# Fitting a minibinder to the flagellar protein FliT

The target is FliT from Gallaecimonas: MTPPLKVQIDALARTLLASAKAREWLALARHDQTTAKLLDSLKPVPAELTAALANLKRAHQEAMALAEAEKQRLSGQINHVRDNQEGLRAYRQMEEIA

The starting binder has 89 residues: MKKEEIIKEIDKRLEELEKEIEKLEKEYEESKKKAKEIKEKMKEKGDEYSVEDFVEFEVFMDSTVIVDLVVLAENALKQLEELWDKLLE

Folding the sequences together gives this model.
Amino acid sequence: MTPPLKVQIDALARTLLASAKAREWLALARHDQTTAKLLDSLKPVPAELTAALANLKRAHQEAMALAEAEKQRLSGQINHVRDNQEGLRAYRQMEEIA
Amino acid sequence: MKKEEIIKEIDKRLEELEKEIEKLEKEYEESKKKAKEIKEKMKEKGDEYSVEDFVEFEVFMDSTVIVDLVVLAENALKQLEELWDKLLE
Repeated sequence: MTPPLKVQIDALARTLLASAKAREWLALARHDQTTAKLLDSLKPVPAELTAALANLKRAHQEAMALAEAEKQRLSGQINHVRDNQEGLRAYRQMEEIA
Repeated sequence: MKKEEIIKEIDKRLEELEKEIEKLEKEYEESKKKAKEIKEKMKEKGDEYSVEDFVEFEVFMDSTVIVDLVVLAENALKQLEELWDKLLE
């Protein structure tokens, strides 16, 4: 049984944002793929869906902002690991001189 | 596992991670170019559906890459932290 498109769009909006806030990134990716598939099926776009699609857009924008912030945080941690490796390499080089 | 083997494994994982990040960032840039092209075509068509709304949905493809990057980085960091902890024991 398939829910009406408006119901599906509203549910996706809530699920995208909830997944991002909960930091459930694999779930977010899955829901984003579902969203893209549904949007591909909207031709021509019914006027009655305009408000639901605007809401989905807002939820998607907020979810992606949360994902981008997390990517930036993780990038910092990756840089820290790289810096540790460079320090360890320098230390090992000094031991070889001795 | 010997400390030298752990160090080599960390180097290997960092190299692999950096390659995959570069690949995904390249895909992100390509997706942004496609989204721009679609936005321009929709403006010319004059659809009742908001061009900004449609373009925002096309950015989903770009946003999927960002989510993939987060998942990749998160999983890789967990593995790297475990290796680093073994190194410091």

The site is mostly helical. The binder's first and third helices lie along the target's stretch from K71 to R89, where hydrophobic I78 and V81 sit among charged side chains. The second helix and the start of the third face the target's W25, D32, L39, H60 and M64. All structures and outcomes here come from computer predictions of the interface, and none is measured. Mutations always name binder residues.

## Round 1

Q: The binder's S63 rests on the target's M64, and its T64 hydrogen-bonds to the target's D32. What does S63G+T64S do?

A: Predicted affinity hardly moves, and the starting design stays. G63 only grazes D32 and M64, while S64 keeps a hydrogen bond to D32 through the backbone, which may explain the tolerance.

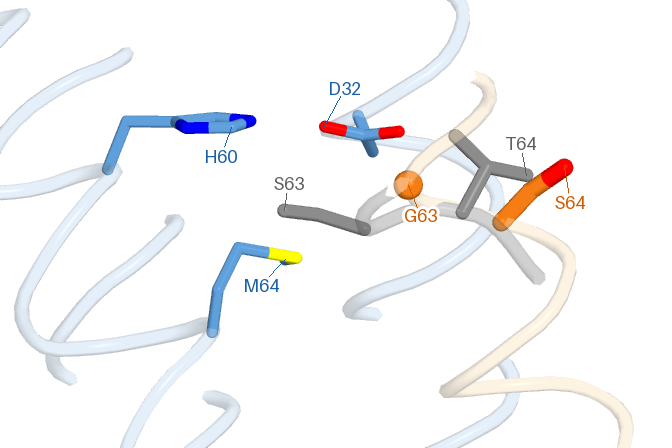
S63G+T64S beside the target's D32, H60 and M64, with old side chains gray, new ones orange and target residues blue. In every panel, a dashed line is a polar contact in that particular model; the discussion ignores those that don't recur across predictions.

## Round 2

Q: The binder's F60 covers the target's T35, L39 and H60; its E74 sits near the like-charged E70; its L77 touches L74, Q77 and I78. How does F60L+E74H+L77I fare?

A: Predicted affinity is about the same, so nothing is kept. L60 loses steady contact, H74 removes the charge pairing, and I77 keeps the leucine's partners. Loss and relief may cancel.

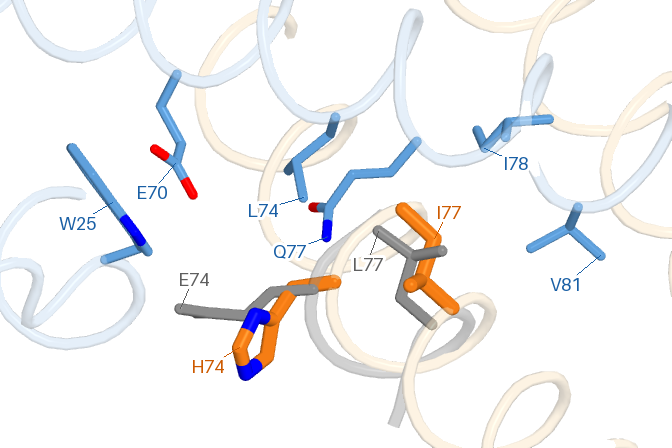
L77I and E74H near the target's E70, L74, Q77 and I78.

## Round 3

Q: The binder's D11 and E18 form salt bridges with the target's R89 and R82. What follows from D11H+E18K?

A: Predicted affinity falls, and the pair is dropped. The model cannot place this binder reliably, so its contacts are unknown. Removing acids opposite arginines, and adding a positive lysine, is a plausible cause.

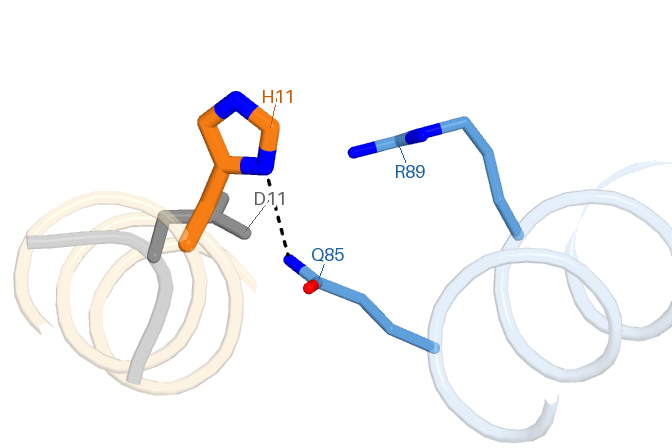
D11H with the target's Q85 and R89.

## Round 4

Q: On the binder's second helix, E58 has no lasting contact, while F60 lies on the target's T35, L39 and H60. What about E58Y+F60R?

A: Predicted affinity rises, making this the best design so far. Y58 hydrogen-bonds to the target's D32 and lies against T35, A36, L39, L56 and H60, while R60 holds no contact. Tyrosine seems to take over the phenylalanine's patch, with a ring for the hydrophobic surface and a hydroxyl suited to the acid. Neither mutation is tested alone.

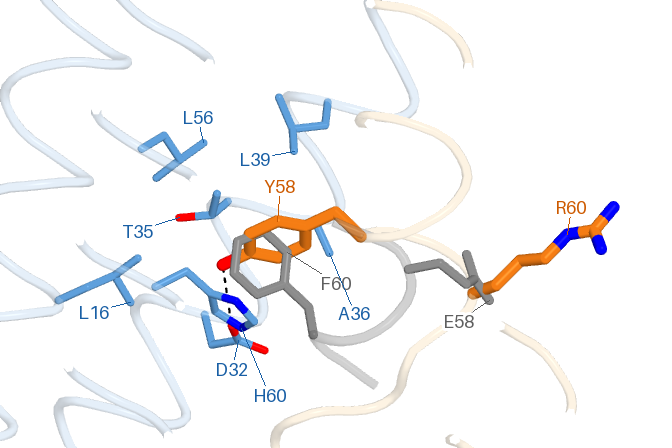
E58Y+F60R around the target's D32, T35, L39 and H60.

## Round 5

Q: On the binder's third helix, I66 touches the target's A67, E68 and K71, and L69 touches K71. Where does I66L+L69Y lead?

A: To a large rise in predicted affinity, and both mutations are carried forward. L66 keeps those neighbours and also reaches the target's M64; Y69 stays on K71. Leucine branches farther from the backbone and may fit better, and an aromatic ring can lie along a lysine's carbon chain. The binder's I21 also gains the target's I78, so the credit cannot be divided.

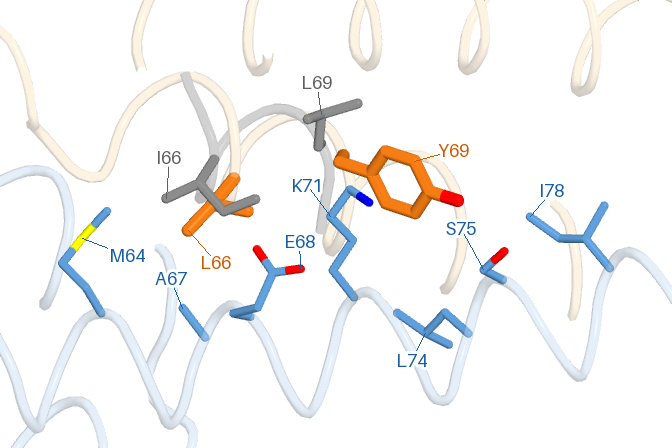
I66L+L69Y with the target's M64, A67, E68 and K71.

## Round 6

Q: The binder's I21 meets the target's I78, and its small A73 meets L74. What happens with I21L+A73W?

A: Predicted affinity falls sharply, and neither is retained. W73 touches both L74 and I78, while L21 loses its hold. The bulky tryptophan may crowd a spot where the helices approach closely.

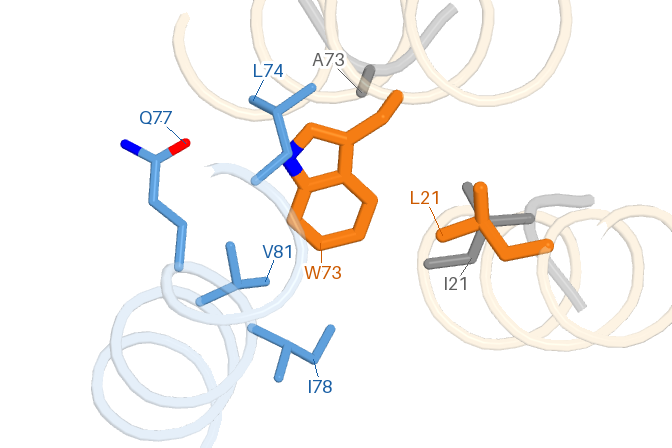
A73W and I21L beside the target's L74 and I78.

## Round 7

Q: The binder's S63 now hydrogen-bonds to the target's D32 and touches M64, while its L66 spans M64, A67, E68 and K71. What is the effect of S63A+L66Y?

A: Predicted affinity falls, so the round 5 design stands. A63 touches the target's L28, D32 and M64 without the hydrogen bonds, and Y66 keeps the same partners. Alanine may offer too little in exchange, or the ring may fit less well.

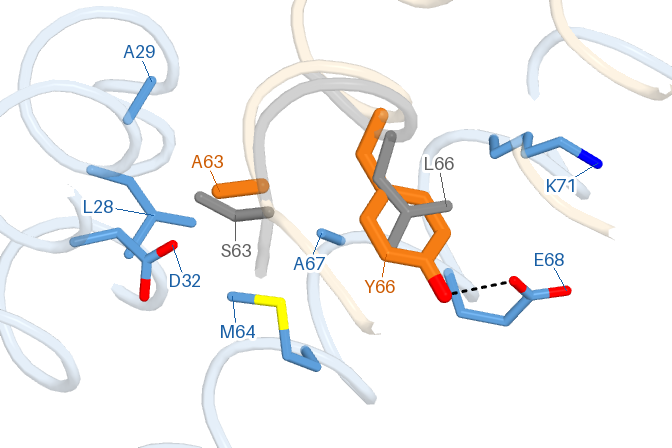
L66Y and S63A near the target's D32, M64, E68 and K71.

## Round 8

Q: The binder's F54 lies on the target's K57, and its L77 on Q77 and I78. How does F54M+L77V compare?

A: It lowers predicted affinity and is set aside. M54 touches the target's L53 instead, and V77 no longer reaches I78. Since isoleucine keeps that contact in round 2, valine is probably too short, though the lost ring may also matter.

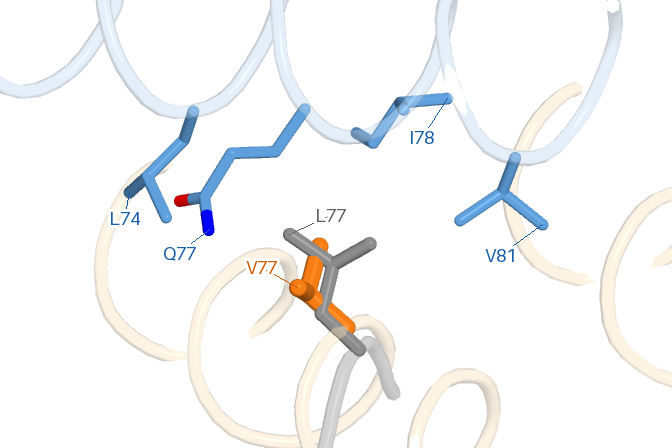
L77V with the target's L74, Q77, I78 and V81.

## Round 9

Q: The binder's Y58 and S63 both hydrogen-bond to the target's acidic D32, and Y58 also covers T35, A36, L39 and H60. What comes of Y58R+S63R?

A: A steep fall in predicted affinity rules out the pair. Neither arginine makes a steady contact. Opposite charge is apparently not enough: these long, charged side chains seem unable to replace the close packing around D32.

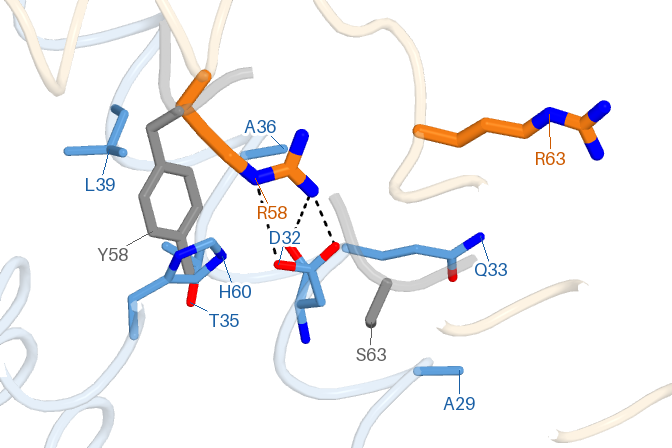
Y58R+S63R around the target's D32, T35, L39 and H60.

## Round 10

Q: The binder's V51 touches the target's V45 and L53, Y58 occupies the patch by D32, and L66 spans M64 to K71. What does V51Y+Y58H+L66K bring?

A: Predicted affinity falls, and all are discarded. Y51 keeps only L53, H58 merely brushes the target's H60 and Q61, and K66 retains M64 and E68. The binder's R60 gains a salt bridge to the target's D40, but that apparently cannot repay the lost packing.

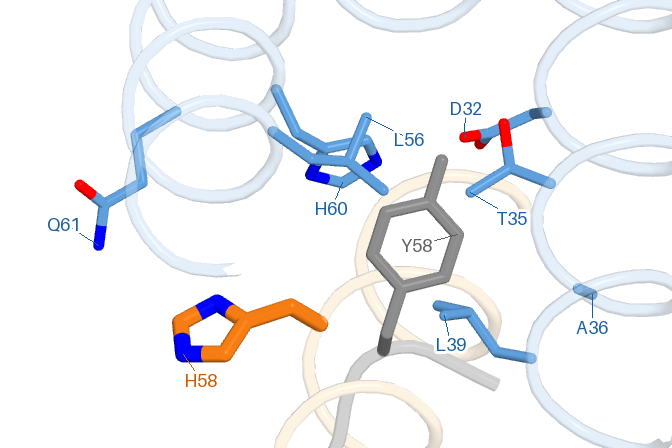
Y58H with the target's D32, L39, H60 and Q61.

## Round 11

Q: The binder's I7 sits against the target's L88 and R92, F54 against K57, and L66 against M64 and its neighbours. What about I7N+F54V+L66A?

A: Predicted affinity drops a long way, and the round 5 design remains. The binder shifts on the target: N7 grazes D40, V54 loses contact, and A66 lands on L74. Weakening widely separated hydrophobic contacts together probably unseats it.

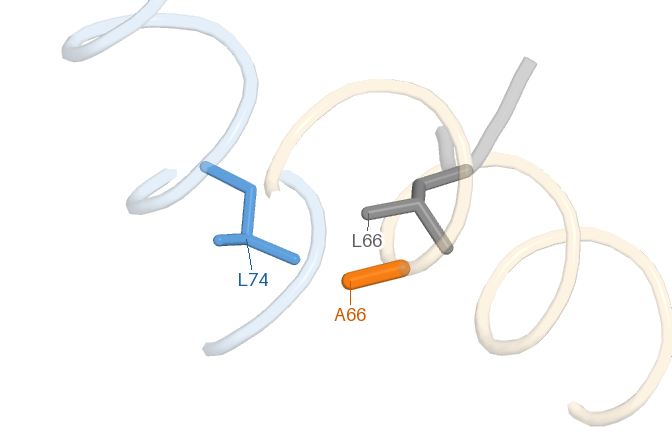
L66A near the target's L74, with the old binder overlaid on the new pose.

## Round 12

Q: The binder's V55 touches the target's L39, V59 skims A36, and S63 hydrogen-bonds to D32 beside M64. How does V55I+V59I+S63L turn out?

A: Predicted affinity rises, and this becomes the best design so far. I55 stays on L39, I59 reaches the target's D40, and L63 nestles against L28, D32 and M64. The added hydrophobic bulk seems to outweigh the serine's hydrogen bonds. Alanine has the same partners in round 7, so fuller filling may matter, though the isoleucines could share the credit.

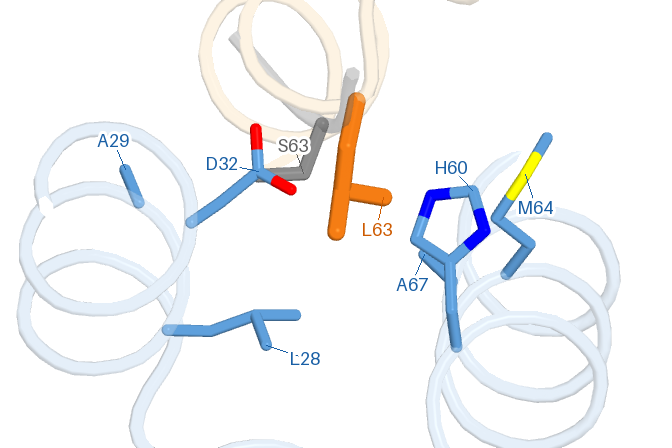
S63L among the target's L28, D32 and M64.

## Round 13

Q: The binder's F54 rests on the target's L56 and K57, and its F57 barely reaches H60. What does F54W+F57Y change?

A: Predicted affinity holds level, so the round 12 design stays. W54 adds the target's L39 to its partners, and Y57 has no lasting contact. There appears to be room for a larger ring at 54, with no evident reward.

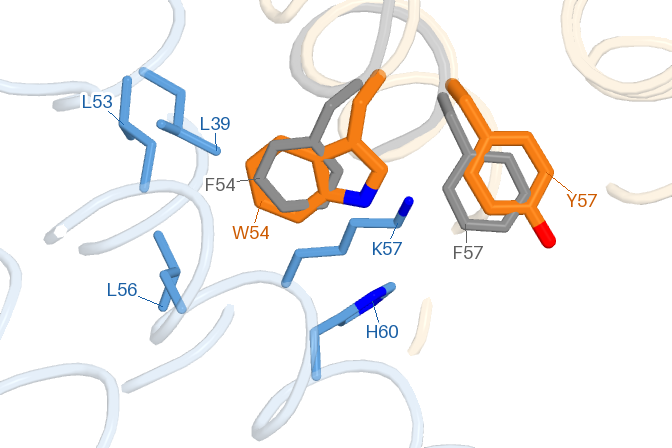
F54W+F57Y near the target's L39, L56, K57 and H60.

## Round 14

Q: The binder's I21 contacts the target's I78, and its I55 contacts L39. What follows from I21F+I55L?

A: Predicted affinity falls, and the isoleucines stay. Both new residues keep their partners, so their own contacts do not explain the result. Elsewhere the binder lets go of the target's V81, V45 and D40, suggesting a subtly altered fit.

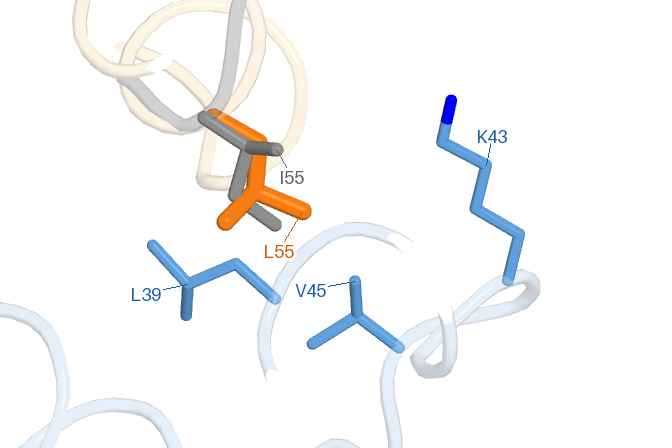
I55L with the target's L39, K43 and V45.

## Round 15

Q: The binder's I10 touches the target's Q85, D11 bonds to Q85 and R89, and E15 grazes R82. How does I10V+D11E+E15Q fare?

A: There is no clear change in predicted affinity, and nothing is adopted. V10 and Q15 make little or no contact, but E11 preserves the salt bridge to R89. Taken with round 3, this suggests that either acid serves here.

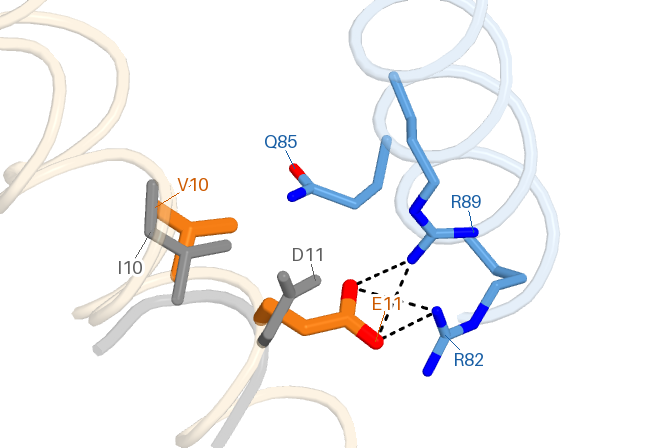
D11E and I10V beside the target's R82, Q85 and R89.

## Round 16

Q: The binder's V51 sits among the target's V45, T50 and L53, while its L87 just brushes L88. What is the effect of V51I+L87Y?

A: Predicted affinity stays much as it was, and the pair is not kept. I51 holds V45 and L53, and Y87 remains marginal. A similar branched side chain seems acceptable at 51.

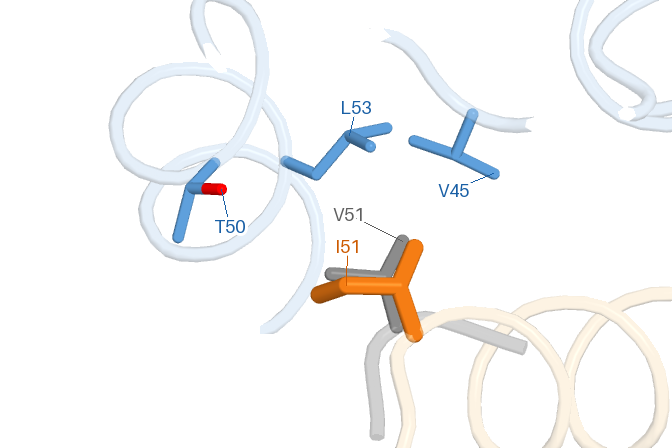
V51I with the target's V45, T50 and L53.

## Round 17

Q: The binder's F57 and L87 only graze the target's H60 and L88, respectively. What happens with F57I+L87R?

A: Again predicted affinity is about level, leaving the round 12 design in place. Neither replacement makes steady contact, and both positions probably lie at the rim. The binder's D11 also loses its bridge to the target's R89, so that bridge alone may be dispensable.

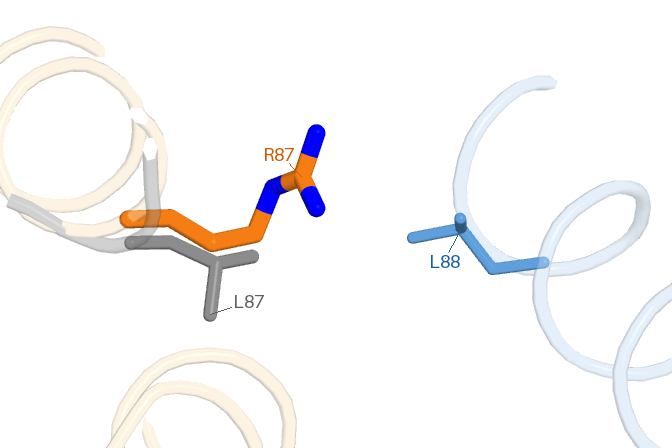
L87R near the target's L88.

## Round 18

Q: The binder's Y28 hydrogen-bonds to the target's E68, Y49 lies on K57, and L63 touches L28, D32 and M64. Where does Y28K+Y49E+L63V lead?

A: Predicted affinity falls, and the mutations are dropped. K28 forms a salt bridge with E68 but sits near the target's positive K71, and E49 pairs with K57. V63 keeps the leucine's partners with less bulk. Exposed salt bridges may be poor payment for lost packing.

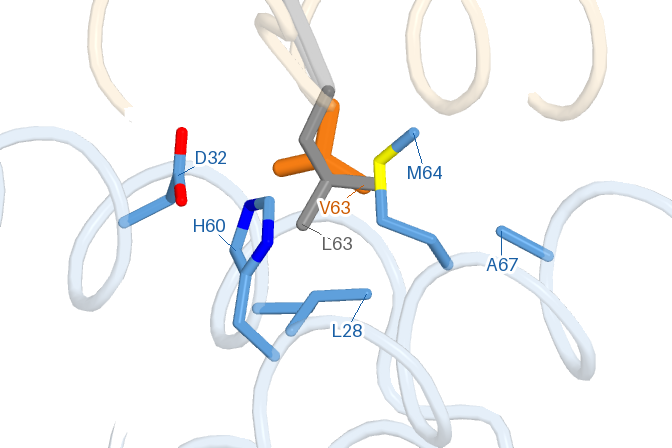
L63V among the target's L28, D32 and M64.

## Round 19

Q: The binder's L17 touches the target's I78; V51 touches V45, T50 and L53; F54 touches L56 and K57. What does L17K+V51F+F54Y do?

A: Predicted affinity falls heavily, and none is kept. K17 loses I78, F51 retains only L53, and Y54 trades L56 for a hydrogen bond to the target's H60. A charge facing hydrophobic I78 is a likely cost, as is a ring at 51, which also loses V45 in round 10.

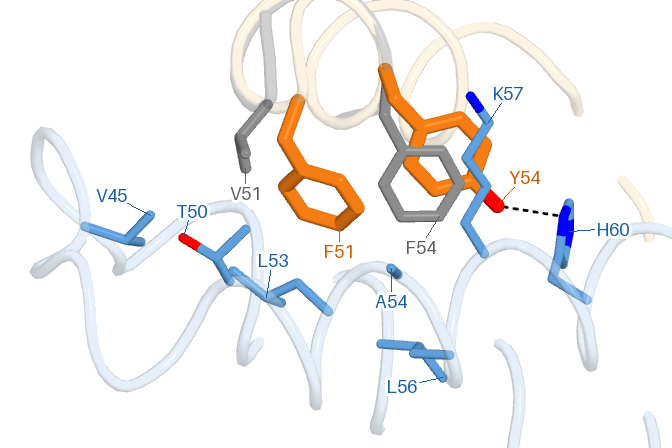
F54Y and V51F near the target's V45, L53, K57 and H60.

## What the predictions favor

The best design overall comes from round 12. It carries V55I+E58Y+V59I+F60R+S63L+I66L+L69Y, its modelled interface is confident, and its predicted affinity is far above the starting binder's.

Its sequence is: MKKEEIIKEIDKRLEELEKEIEKLEKEYEESKKKAKEIKEKMKEKGDEYSVEDFIEFYIRMDLTVLVDYVVLAENALKQLEELWDKLLE

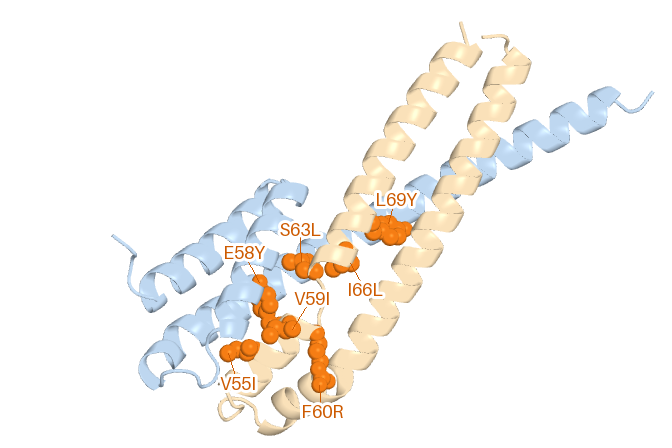
The whole final complex, with the target pale blue, the binder pale orange and side chains that differ from the start as orange spheres.

Because mutations come in groups, preferences at single positions are inferences. Around the target's D32, the predictions favor tyrosine at binder position 58, combining packing with a hydrogen bond, and leucine at 63, against the target's L28 and M64. Along the target's A67 to K71, they favor leucine at 66 together with tyrosine at 69.

The target's I78 appears to want aliphatic partners: the binder's L17 and I21, and leucine or isoleucine at 77, with small A73 nearby. On the second helix, valine or isoleucine suits 51, phenylalanine or tryptophan suits 54, and isoleucines fit at 55 and 59. Acids at 11 and 18 complement the target's R89 and R82, while binder positions 57 and 87 tolerate variety.

The predictions argue against charged side chains at packing positions 17, 58, 63 and 66, bulky rings at 51 and 73, shrinking several hydrophobic contacts at once, and trading close packing for surface salt bridges.